Student: The binder in question covers a mostly helical surface on a bacterial winged helix-turn-helix transcriptional regulator, a protein of a family that typically binds DNA. It is a minibinder of 76 residues. Here are the two sequences we start from.

Target: MANFAGMSPAAMDRLFVALGDASRRHILVQLAERGALSVGEASRGLDLSPAGITKHVKVLEEAGLVSRRLAGRRHVLSLESERLLLAEDWIDRYRSLWEHSLERLAAVAAHLEAEGEDSD

Starting binder: DEEMTLTEVVEKIREAFEKMEKTSKNASPADRISALFDFLKLVQELRKRLIKAIEEDGDDEELKEKVEEDFKFFTQ

Predicted complex (target, then binder):
């Protein structure tokens, strides 16, 4: 298989990092449900400092999940929903390979659990 | 004191993948984000727990390497 269209290993890794935090997922869901929002609007309800929110938004931008635009002095965020589609397509395209890997990992897991059943 | 066995984590990954498959292109972005995260979270959990279990069971480096090779598919 040649290169993935639009997804590199590094880009996929950034998606892993970006989606691993509940606050960042909250921001993404707000944008998905309500459309373009200011940073304050998208982060409403989060118990985070302004610096913490800024760091989260930066991670989302670097993952390509959020874009930022200046409207006057306002920073307006938008969800890059096409990025999600690319990630899902990447996983689906390699489905049979990862399913075979999962079967091998399941066998390892079952073996380790059988060894761990010893009693004192 | 774990609530799930390693085998149960593997089965949850299969369920999460099926959920992503059933989350059609018409599903809301919120549902798609949730499905994708659930899958990724479970894969990371499996990796952490398998490596820890191998280390506690004699730290077989060849087995660890085989396990890591299977996970490189997800973590490149």
């Amino acid at each position: 298989m040649a290169n993935f269209a639009g997804m590199s290993p590094a880009a996929m890794d950034r998606l892993f990092v970006a989606l691993g935090d509940a606050s960042r997922r909250h921001i993404l869901v707000q944008l998905a449900e309500r459309g373009a929002l200011s940073v304050g609007e998208a982060s409403r309800g989060l118990d985070l400092s302004p610096a913490g929110i800024t760091k989260h938004v930066k991670v989302l931008e670097e993952a390509g999940l959020v874009s930022r635009r200046l409207a006057g002095r306002r920073h307006v965020l938008s969800l890059e929903s096409e990025r999600l589609l690319l990630a899902e397509d990447w996983i689906d395209r390699y489905r049979s390979l990862w399913e075979h890997s999962l079967e091998r990992l399941a066998a390892v897991a079952a073996h380790l659990e059988a060894e761990g059943e010893d009693s004192d | 004191d774990e609530e799930m066995t390693l085998t149960e984590v593997v089965e949850k990954i299969r369920e999460a993948f099926e959920k992503m498959e059933k989350t059609s292109k018409n599903a809301s972005p919120a549902d798609r984000i949730s499905a994708l995260f659930d899958f990724l979270k479970l894969v990371q959990e499996l990796r952490k727990r398998l490596i820890k279990a191998i280390e506690e069971d004699g730290d077989d480096e060849e087995l660890k390497e085989k396990v890591e090779e299977d996970f490189k598919f997800f973590t490149q």

What does that surface look like?

Tutor: Every pose and every verdict on binding here comes from a structure prediction model; no assay has measured any of it. In the model, the surface has a greasy groove with charges around it. Target residues L19, V29, L84, I91, W98, L102, L105 and L112 supply much of the grease. E88, D89, D92 and E99 make one stretch acidic, while R95 and R104 add positive charge. The binder lays three helices across this. Helix 1 runs along I91 to A109, helix 2 reaches from L19 to L112, and helix 3 covers W98 to V108.

Student: Trial 1 combines F17K in helix 1 with F73L and F74M in helix 3. Do these substitutions leave binding unchanged?

Tutor: Yes, predicted binding is about unchanged, so the parent sequence stays as it is. F17 touches the target's I91, R95 and W98. K17 keeps I91 and W98 and gains a salt bridge with E99, but sits near the like-charged R95. L73 keeps only L97 of F73's three contacts, while M74 stays on W98 and adds S101 and L105. Gains and losses may roughly cancel.

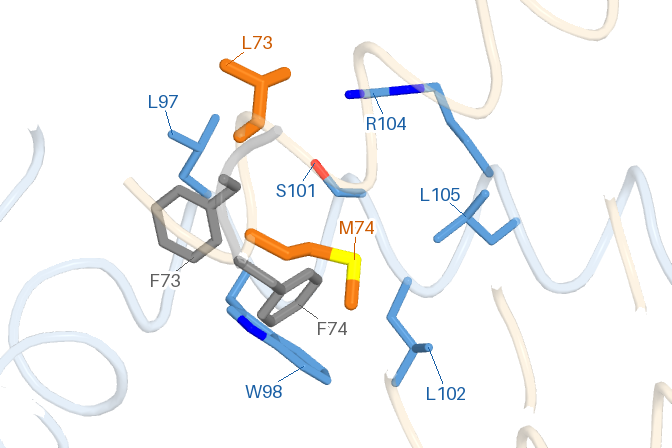
F73L and F74M in close-up, old side chains gray and new ones orange, with the old binder laid onto the new pose and target residues such as L97, W98 and L105 in blue. The close-ups each come from a single predicted structure, whose polar contacts are dashed; the text counts only contacts that most of the models share.

Student: Trial 2 is R32G, in helix 2. Does it compromise binding relative to the parent sequence?

Tutor: Yes, the prediction is weaker binding, and R32 stays. R32 forms a salt bridge with the target's E88. Glycine has no side chain to replace it and hardly reaches E88, so the lost charge pairing is a likely reason.

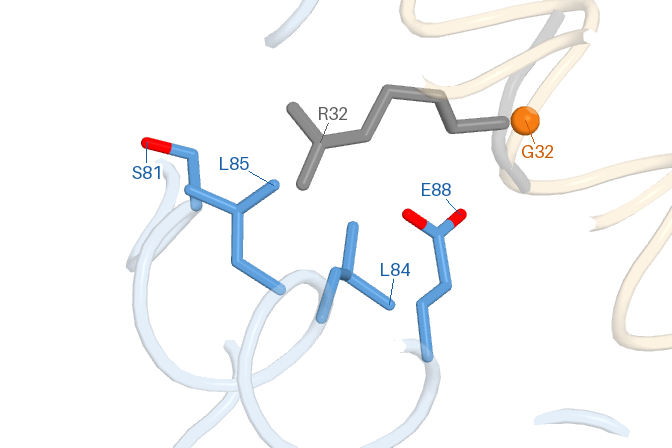
R32G in close-up, with target residues L84, L85 and E88.

Student: Trial 3 is L50H, further along helix 2. What consequence does it have for binding?

Tutor: Binding is predicted to become weaker, so L50 is kept. L50 rests on the target's L105 and A109. H50 touches L105 and V108, and its side chain hydrogen-bonds to the backbone of L105. That added bond doesn't rescue the design, perhaps because a polar ring suits this greasy patch poorly.

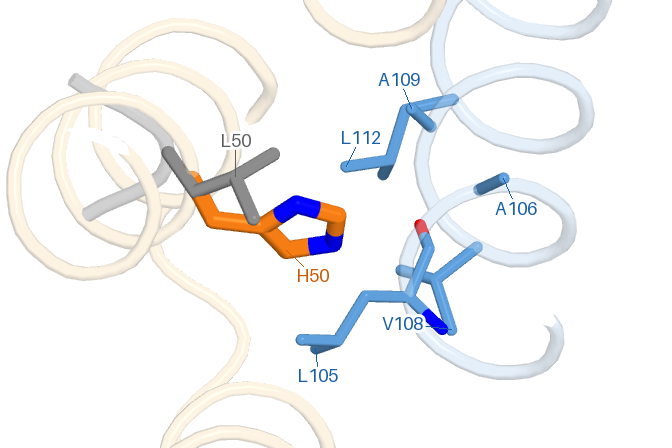
L50H in close-up, with target residues L105, V108 and A109.

Student: Trial 4 joins E21Y in helix 1, L50V in helix 2 and D70T in helix 3. Does the trio give better affinity than the parent sequence has?

Tutor: No, poorer affinity is predicted, and none of the three is carried forward. E21 and D70 hold salt bridges with the target's R95 and R104, and both are lost. Y21 does gain a hydrogen bond to the backbone of I91, while V50 only grazes V108 and L112. Lost charge pairing and lost bulk could both contribute, but the trial can't separate them.

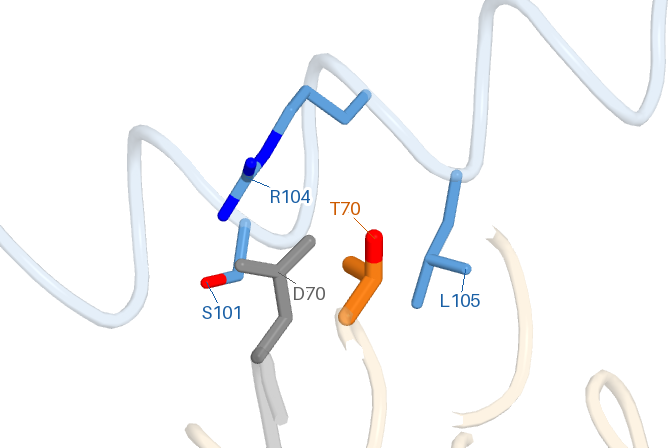
D70T in close-up, with target residues S101, R104 and L105.

Student: Trial 5 is I33W, in helix 2. Is binding impaired?

Tutor: Yes, it is predicted to be impaired, and I33 stays. I33 touches the target's L28 and L84. W33 touches those plus L19 and L79, so the count of neighbors is no guide here. Tryptophan's size may be the problem: F17 and F39 both lose their contact with I91 in the new pose.

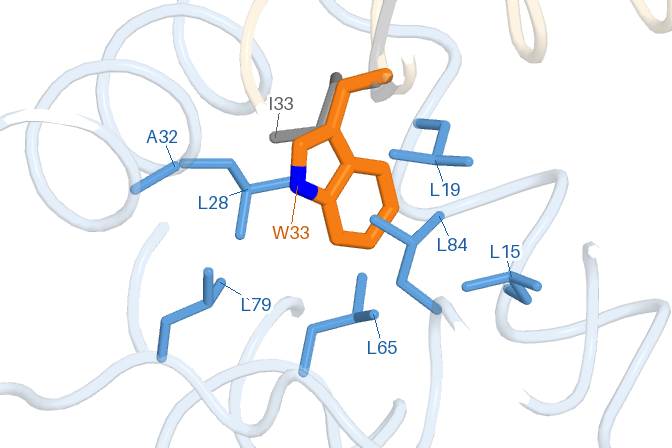
I33W in close-up, with target residues L19, L28, L79 and L84.

Student: Trial 6 is F71I, in helix 3. Does it leave binding unchanged?

Tutor: No, predicted binding goes down, and the parent sequence keeps F71. The phenylalanine lies against the target's L105. Isoleucine is shorter and has no lasting contact with the target, which probably explains the loss.

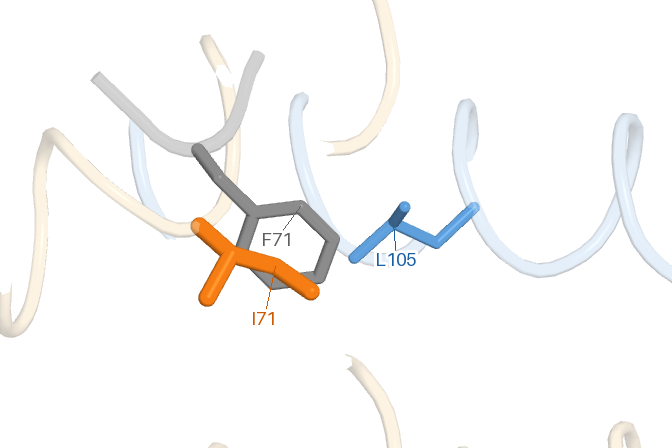
F71I in close-up, with target residue L105.

Student: Trial 7 brings together F17I in helix 1, L40F in helix 2 and D70Y in helix 3. Do they compromise binding?

Tutor: No, the design is predicted to match the parent sequence, which therefore stands. I17 keeps only R95 of F17's contacts on the target. F40 holds on to F16 and adds L19 and I91. Y70 gives up D70's salt bridge with R104 but still touches R104 and L105. The new aromatic contacts may offset what is lost, though the trial can't show which substitution does what.

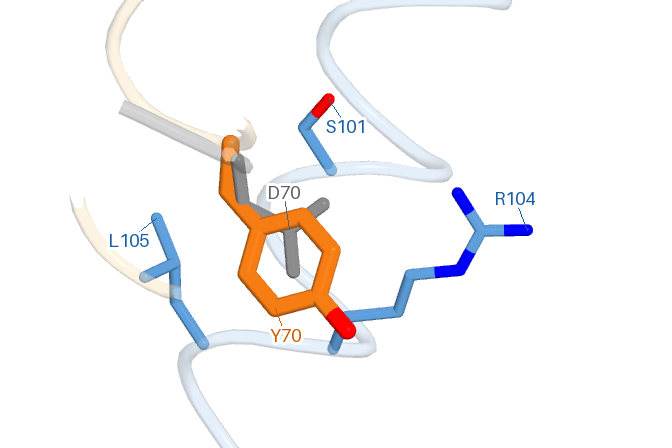
D70Y in close-up, with target residues S101, R104 and L105.

Student: Trial 8 is F17L, on its own. What consequence does it have for binding?

Tutor: Binding is predicted to become much stronger, and L17 enters the parent sequence. The contacts don't obviously explain it. L17 gives up the target's I91 and W98 and keeps R95, now with a hydrogen bond from its own backbone. Elsewhere, M20 picks up E88 and F37 picks up L28 and V29, so a small shift of the binder may matter more than the side chain's own contacts.

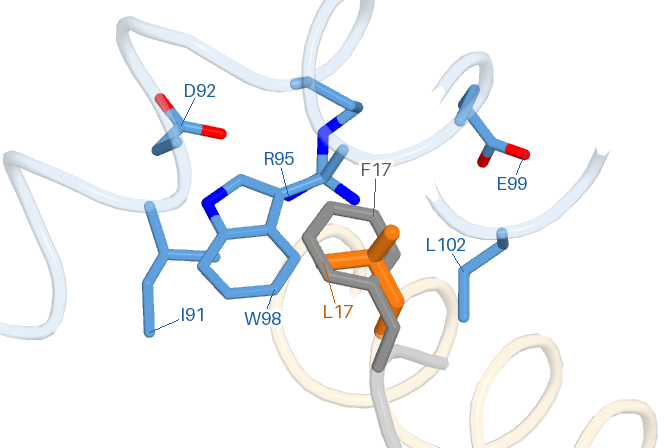
F17L in close-up, with target residues I91, R95 and W98.

Student: Trial 9 adds F37M in helix 2 and T75L near the end of helix 3. Does this pair give better affinity than the parent sequence has?

Tutor: Yes, better affinity is predicted, and both are carried forward. M37 keeps four of F37's target contacts, L19, R25, V29 and L84, and drops L28. L75 has no lasting contact with the target. I33 also gains A32 and L85. A flexible, greasy methionine plausibly suits this pocket, but the pair was tried together, so the credit is shared.

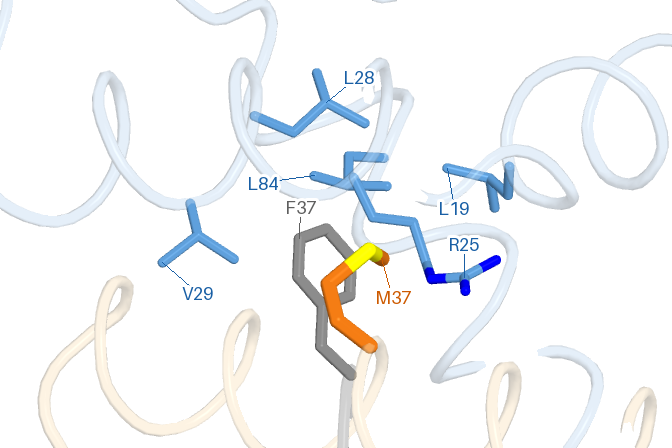
F37M in close-up, with target residues L19, R25, L28, V29 and L84.

Student: Trial 10 is R32V and Q44A in helix 2 with F71D in helix 3. Is binding impaired?

Tutor: Yes, severely, by the prediction, and all three are dropped. The model doesn't settle on a trustworthy pose, so there are no new contacts to read. In the parent sequence, R32 pairs with the target's E88 and F71 covers L105. Losing that charge and putting an acid against a leucine are both plausible causes.

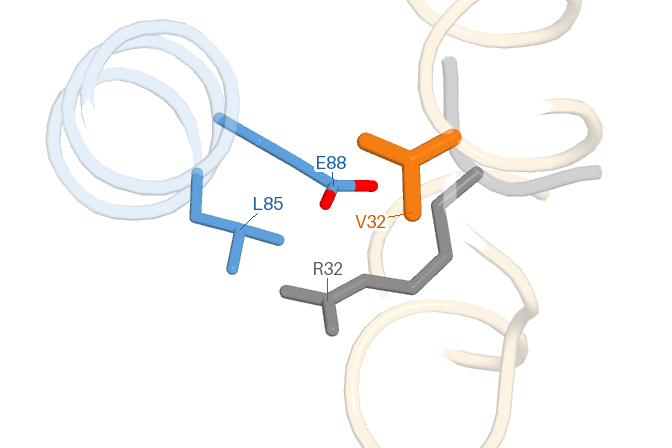
R32V in close-up, with target residues L85 and E88.

Student: Trial 11 takes L17M and S24G in helix 1 with F73A in helix 3. Do they leave binding unchanged?

Tutor: No, predicted binding goes down sharply, and the parent sequence is kept. M17 retains the backbone hydrogen bond to the target's R95 but now touches W98 and E99. S24 only grazed E88, and G24 touches nothing lasting. F73 covers W90, Y94 and L97, whereas A73 barely meets S101. That lost aromatic bulk is a likely contributor, though not an isolated one.

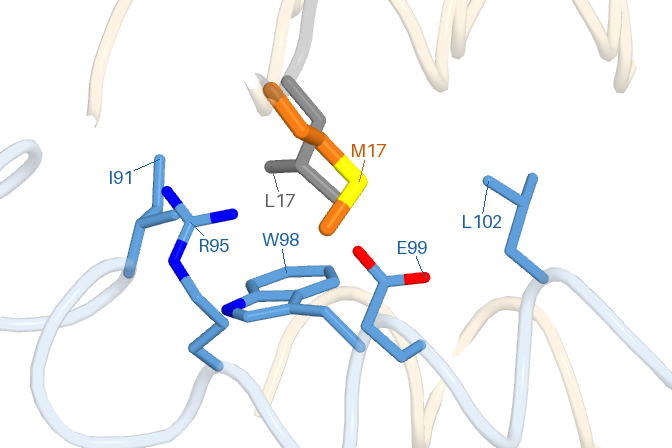
L17M in close-up, with target residues R95, W98 and E99.

Student: Trial 12 is Q44Y in helix 2, F74M in helix 3 and Q76N in the tail. Do they compromise binding?

Tutor: No, they are predicted to be an improvement, and all three join the parent sequence. Y44 rests on the target's G20, which Q44 only grazed. M74 stays on W98, adds S101, L102 and L105, and its backbone hydrogen-bonds to W98. N76 trades D13 for F16 and W90. The extra greasy contact may help, but no single substitution can claim it.

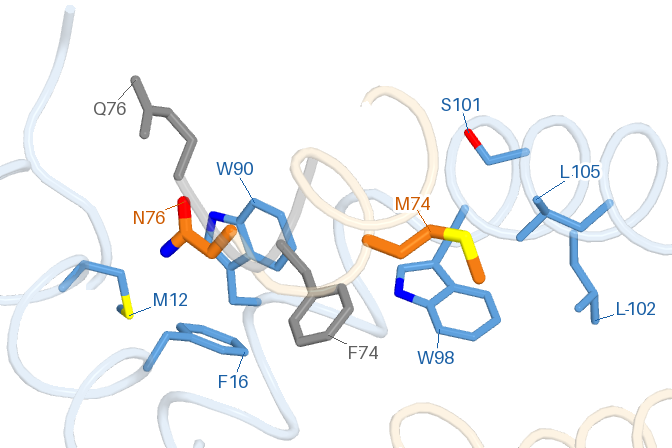
F74M and Q76N in close-up, with target residues F16, W90, W98, L102 and L105.

Student: Trial 13 is M20V and S24K in helix 1 with M37I in helix 2. What consequence do they have for binding?

Tutor: Binding is predicted to become much weaker, so none is kept. K24 forms salt bridges with the target's D89 and D92, which looks favorable. But V20 loses I91 and only grazes E88, and I37 swaps four contacts for L28 alone. The shorter side chains at 20 and 37 are the likelier culprits, though the trial doesn't separate them.

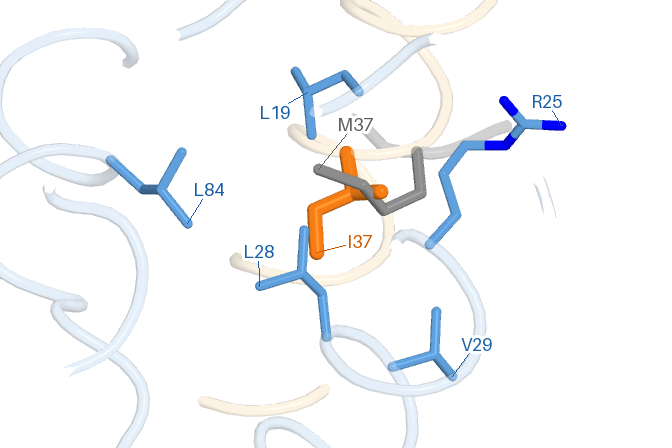
M37I in close-up, with target residues L19, R25, L28, V29 and L84.

Student: Trial 14 is V43A alone, in helix 2. Does it give better affinity than the parent sequence has?

Tutor: No, poorer affinity is predicted, and V43 stays. V43 touches the target's W98, and alanine is too small to keep a lasting contact. I13 and L17 also come away from W98, so lost greasy cover over that tryptophan is a reasonable inference.

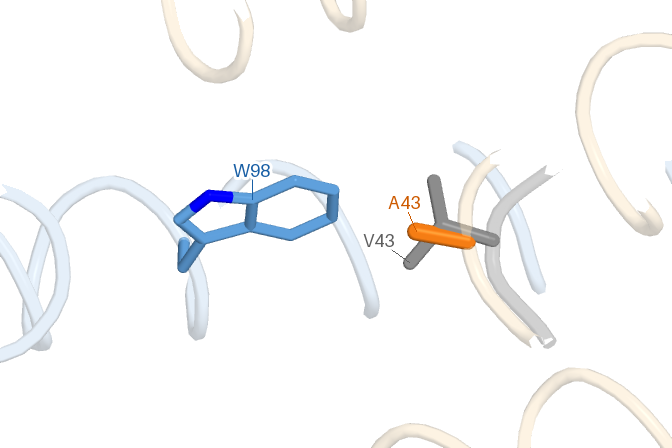
V43A in close-up, with target residue W98.

Student: Trial 15 is D57I, in the loop between helices 2 and 3. Is binding impaired?

Tutor: Yes, it is predicted to be badly impaired, and D57 stays. The contacts don't explain this well. D57 lies on the target's L112 with the like-charged E115 nearby; I57 keeps L112 and removes the clash of charges. The backbone hydrogen bond from L6 to E113 does disappear, but that alone hardly accounts for so large a drop.

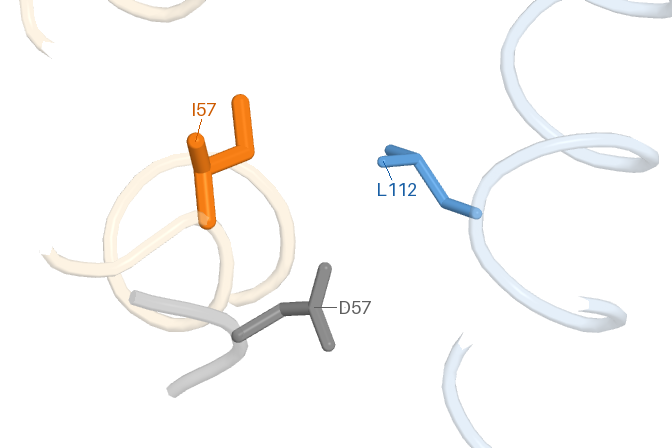
D57I in close-up, with the old binder laid onto the new pose and target residue L112.

Student: Trial 16 is E18D in helix 1 with R32Q and V43A in helix 2. Do they leave binding unchanged?

Tutor: No, predicted binding goes down, and the parent sequence is unchanged. D18 just grazes the target's R95, where E18 had no lasting contact. Q32 still touches L85 but, being uncharged, loses the salt bridge with E88. A43 again has little hold on W98. V43A was predicted to weaken binding by itself, so it probably contributes here; the share due to R32Q is unclear.

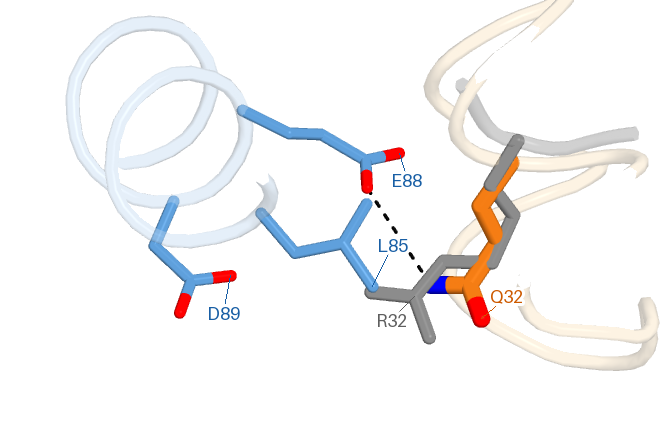
R32Q in close-up, with target residues L85, E88 and D89.

Student: Trial 17 is D70W alone, in helix 3. Does it compromise binding?

Tutor: Yes, heavily, according to the prediction, and D70 stays. D70 has a salt bridge with the target's R104 and a hydrogen bond to S101. W70 touches R104, L105 and V108 but makes neither polar link. Losing them, and fitting in a much larger side chain, may both count.

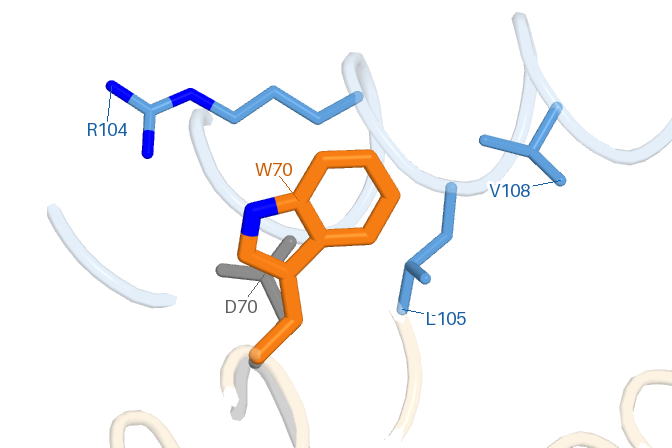
D70W in close-up, with the old binder laid onto the new pose and target residues R104, L105 and V108.

Student: Trial 18 is L36V and Y44H in helix 2 with D57Q in the loop. What consequence do they have for binding?

Tutor: Binding is predicted to become weaker, and all three are left out. Their own contacts don't show why. V36 keeps the target's E88 and adds L84, H44 exchanges G20 for F16, and Q57 stays on L112 and hydrogen-bonds to its backbone. Meanwhile I13 and L17 lose W98, and V10 loses L102, so helix 1 seems to sit less well.

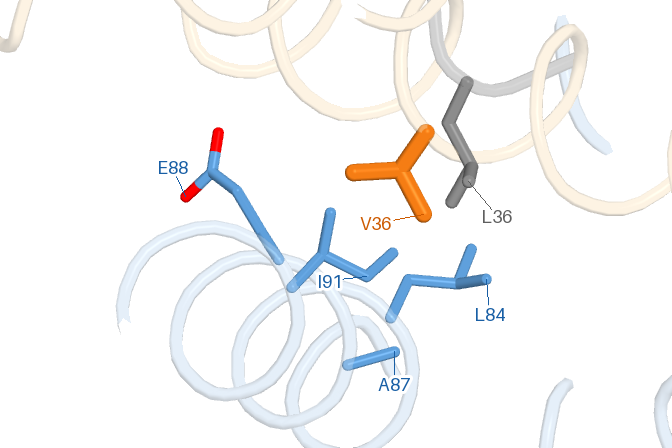
L36V in close-up, with target residues L84 and E88.

Student: Trial 19 is S24K in helix 1 with A30K and L36F in helix 2. Does this trio give better affinity than the parent sequence has?

Tutor: Yes, better affinity is predicted, and all three are carried forward. K24 forms salt bridges with the target's D89 and D92, and K30 lies against E33. F36 reaches L19, L84, A87, E88 and I91, where L36 touched only E88. Positive charge near acids and a larger greasy side chain both fit this surface, but the gain belongs to the trio.

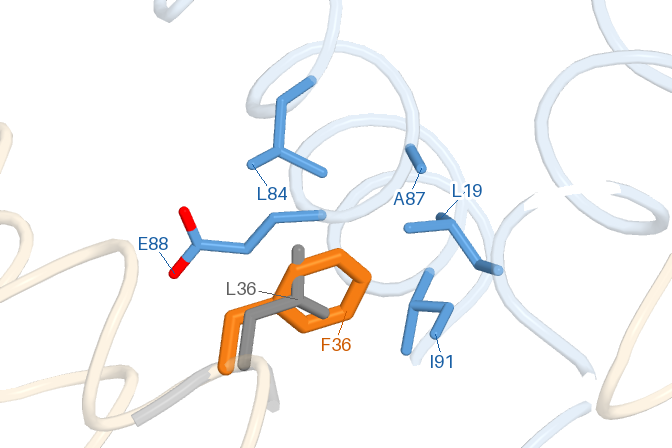
L36F in close-up, with target residues L19, L84, A87, E88 and I91.

Student: Which design is the best overall, then?

Tutor: The one from trial 19, predicted to bind far better than the starting binder. It carries F17L, S24K, A30K, L36F, F37M, Q44Y, F74M, T75L and Q76N.

Final binder: DEEMTLTEVVEKIREALEKMEKTKKNASPKDRISAFMDFLKLVYELRKRLIKAIEEDGDDEELKEKVEEDFKFMLN

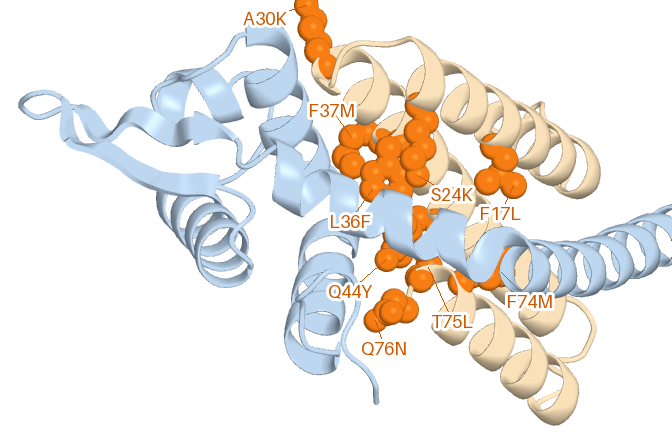
The whole final complex, target pale blue and binder pale orange, with the side chains that differ from the starting binder shown as orange spheres.

Student: So what does this target want from a binder?

Tutor: The predictions favor greasy side chains of the right size along the groove. At 17, leucine is the clearest gain, while K and I came out level in mixed trials and M appeared in a poor one. I33, V43, L50 and F71 are best left alone: tryptophan at 33, alanine at 43, histidine at 50 and isoleucine at 71 each weaken predicted binding on their own. Phenylalanine at 36 and methionine at 37 and 74 appear in improved designs, always in company, so their credit stays provisional.

Charge matters at the rim. The predictions favor arginine at 32, facing the target's E88, since R32G alone costs binding. Lysine at 24 faces D89 and D92, but it appears in one much weaker trio and one better one, so its own value is unproven. D70 pairs with R104, and tryptophan there is heavily penalized, although tyrosine was tolerated in one combination.

What to avoid is trimming the side chains that cover W98 and L105, forcing bulk into fitted spots such as 33 and 70, and replacing D57 with isoleucine, even though the contacts don't say why. More contacts don't guarantee stronger predicted binding: I33W gains them and loses, while F17L gives some up and gains.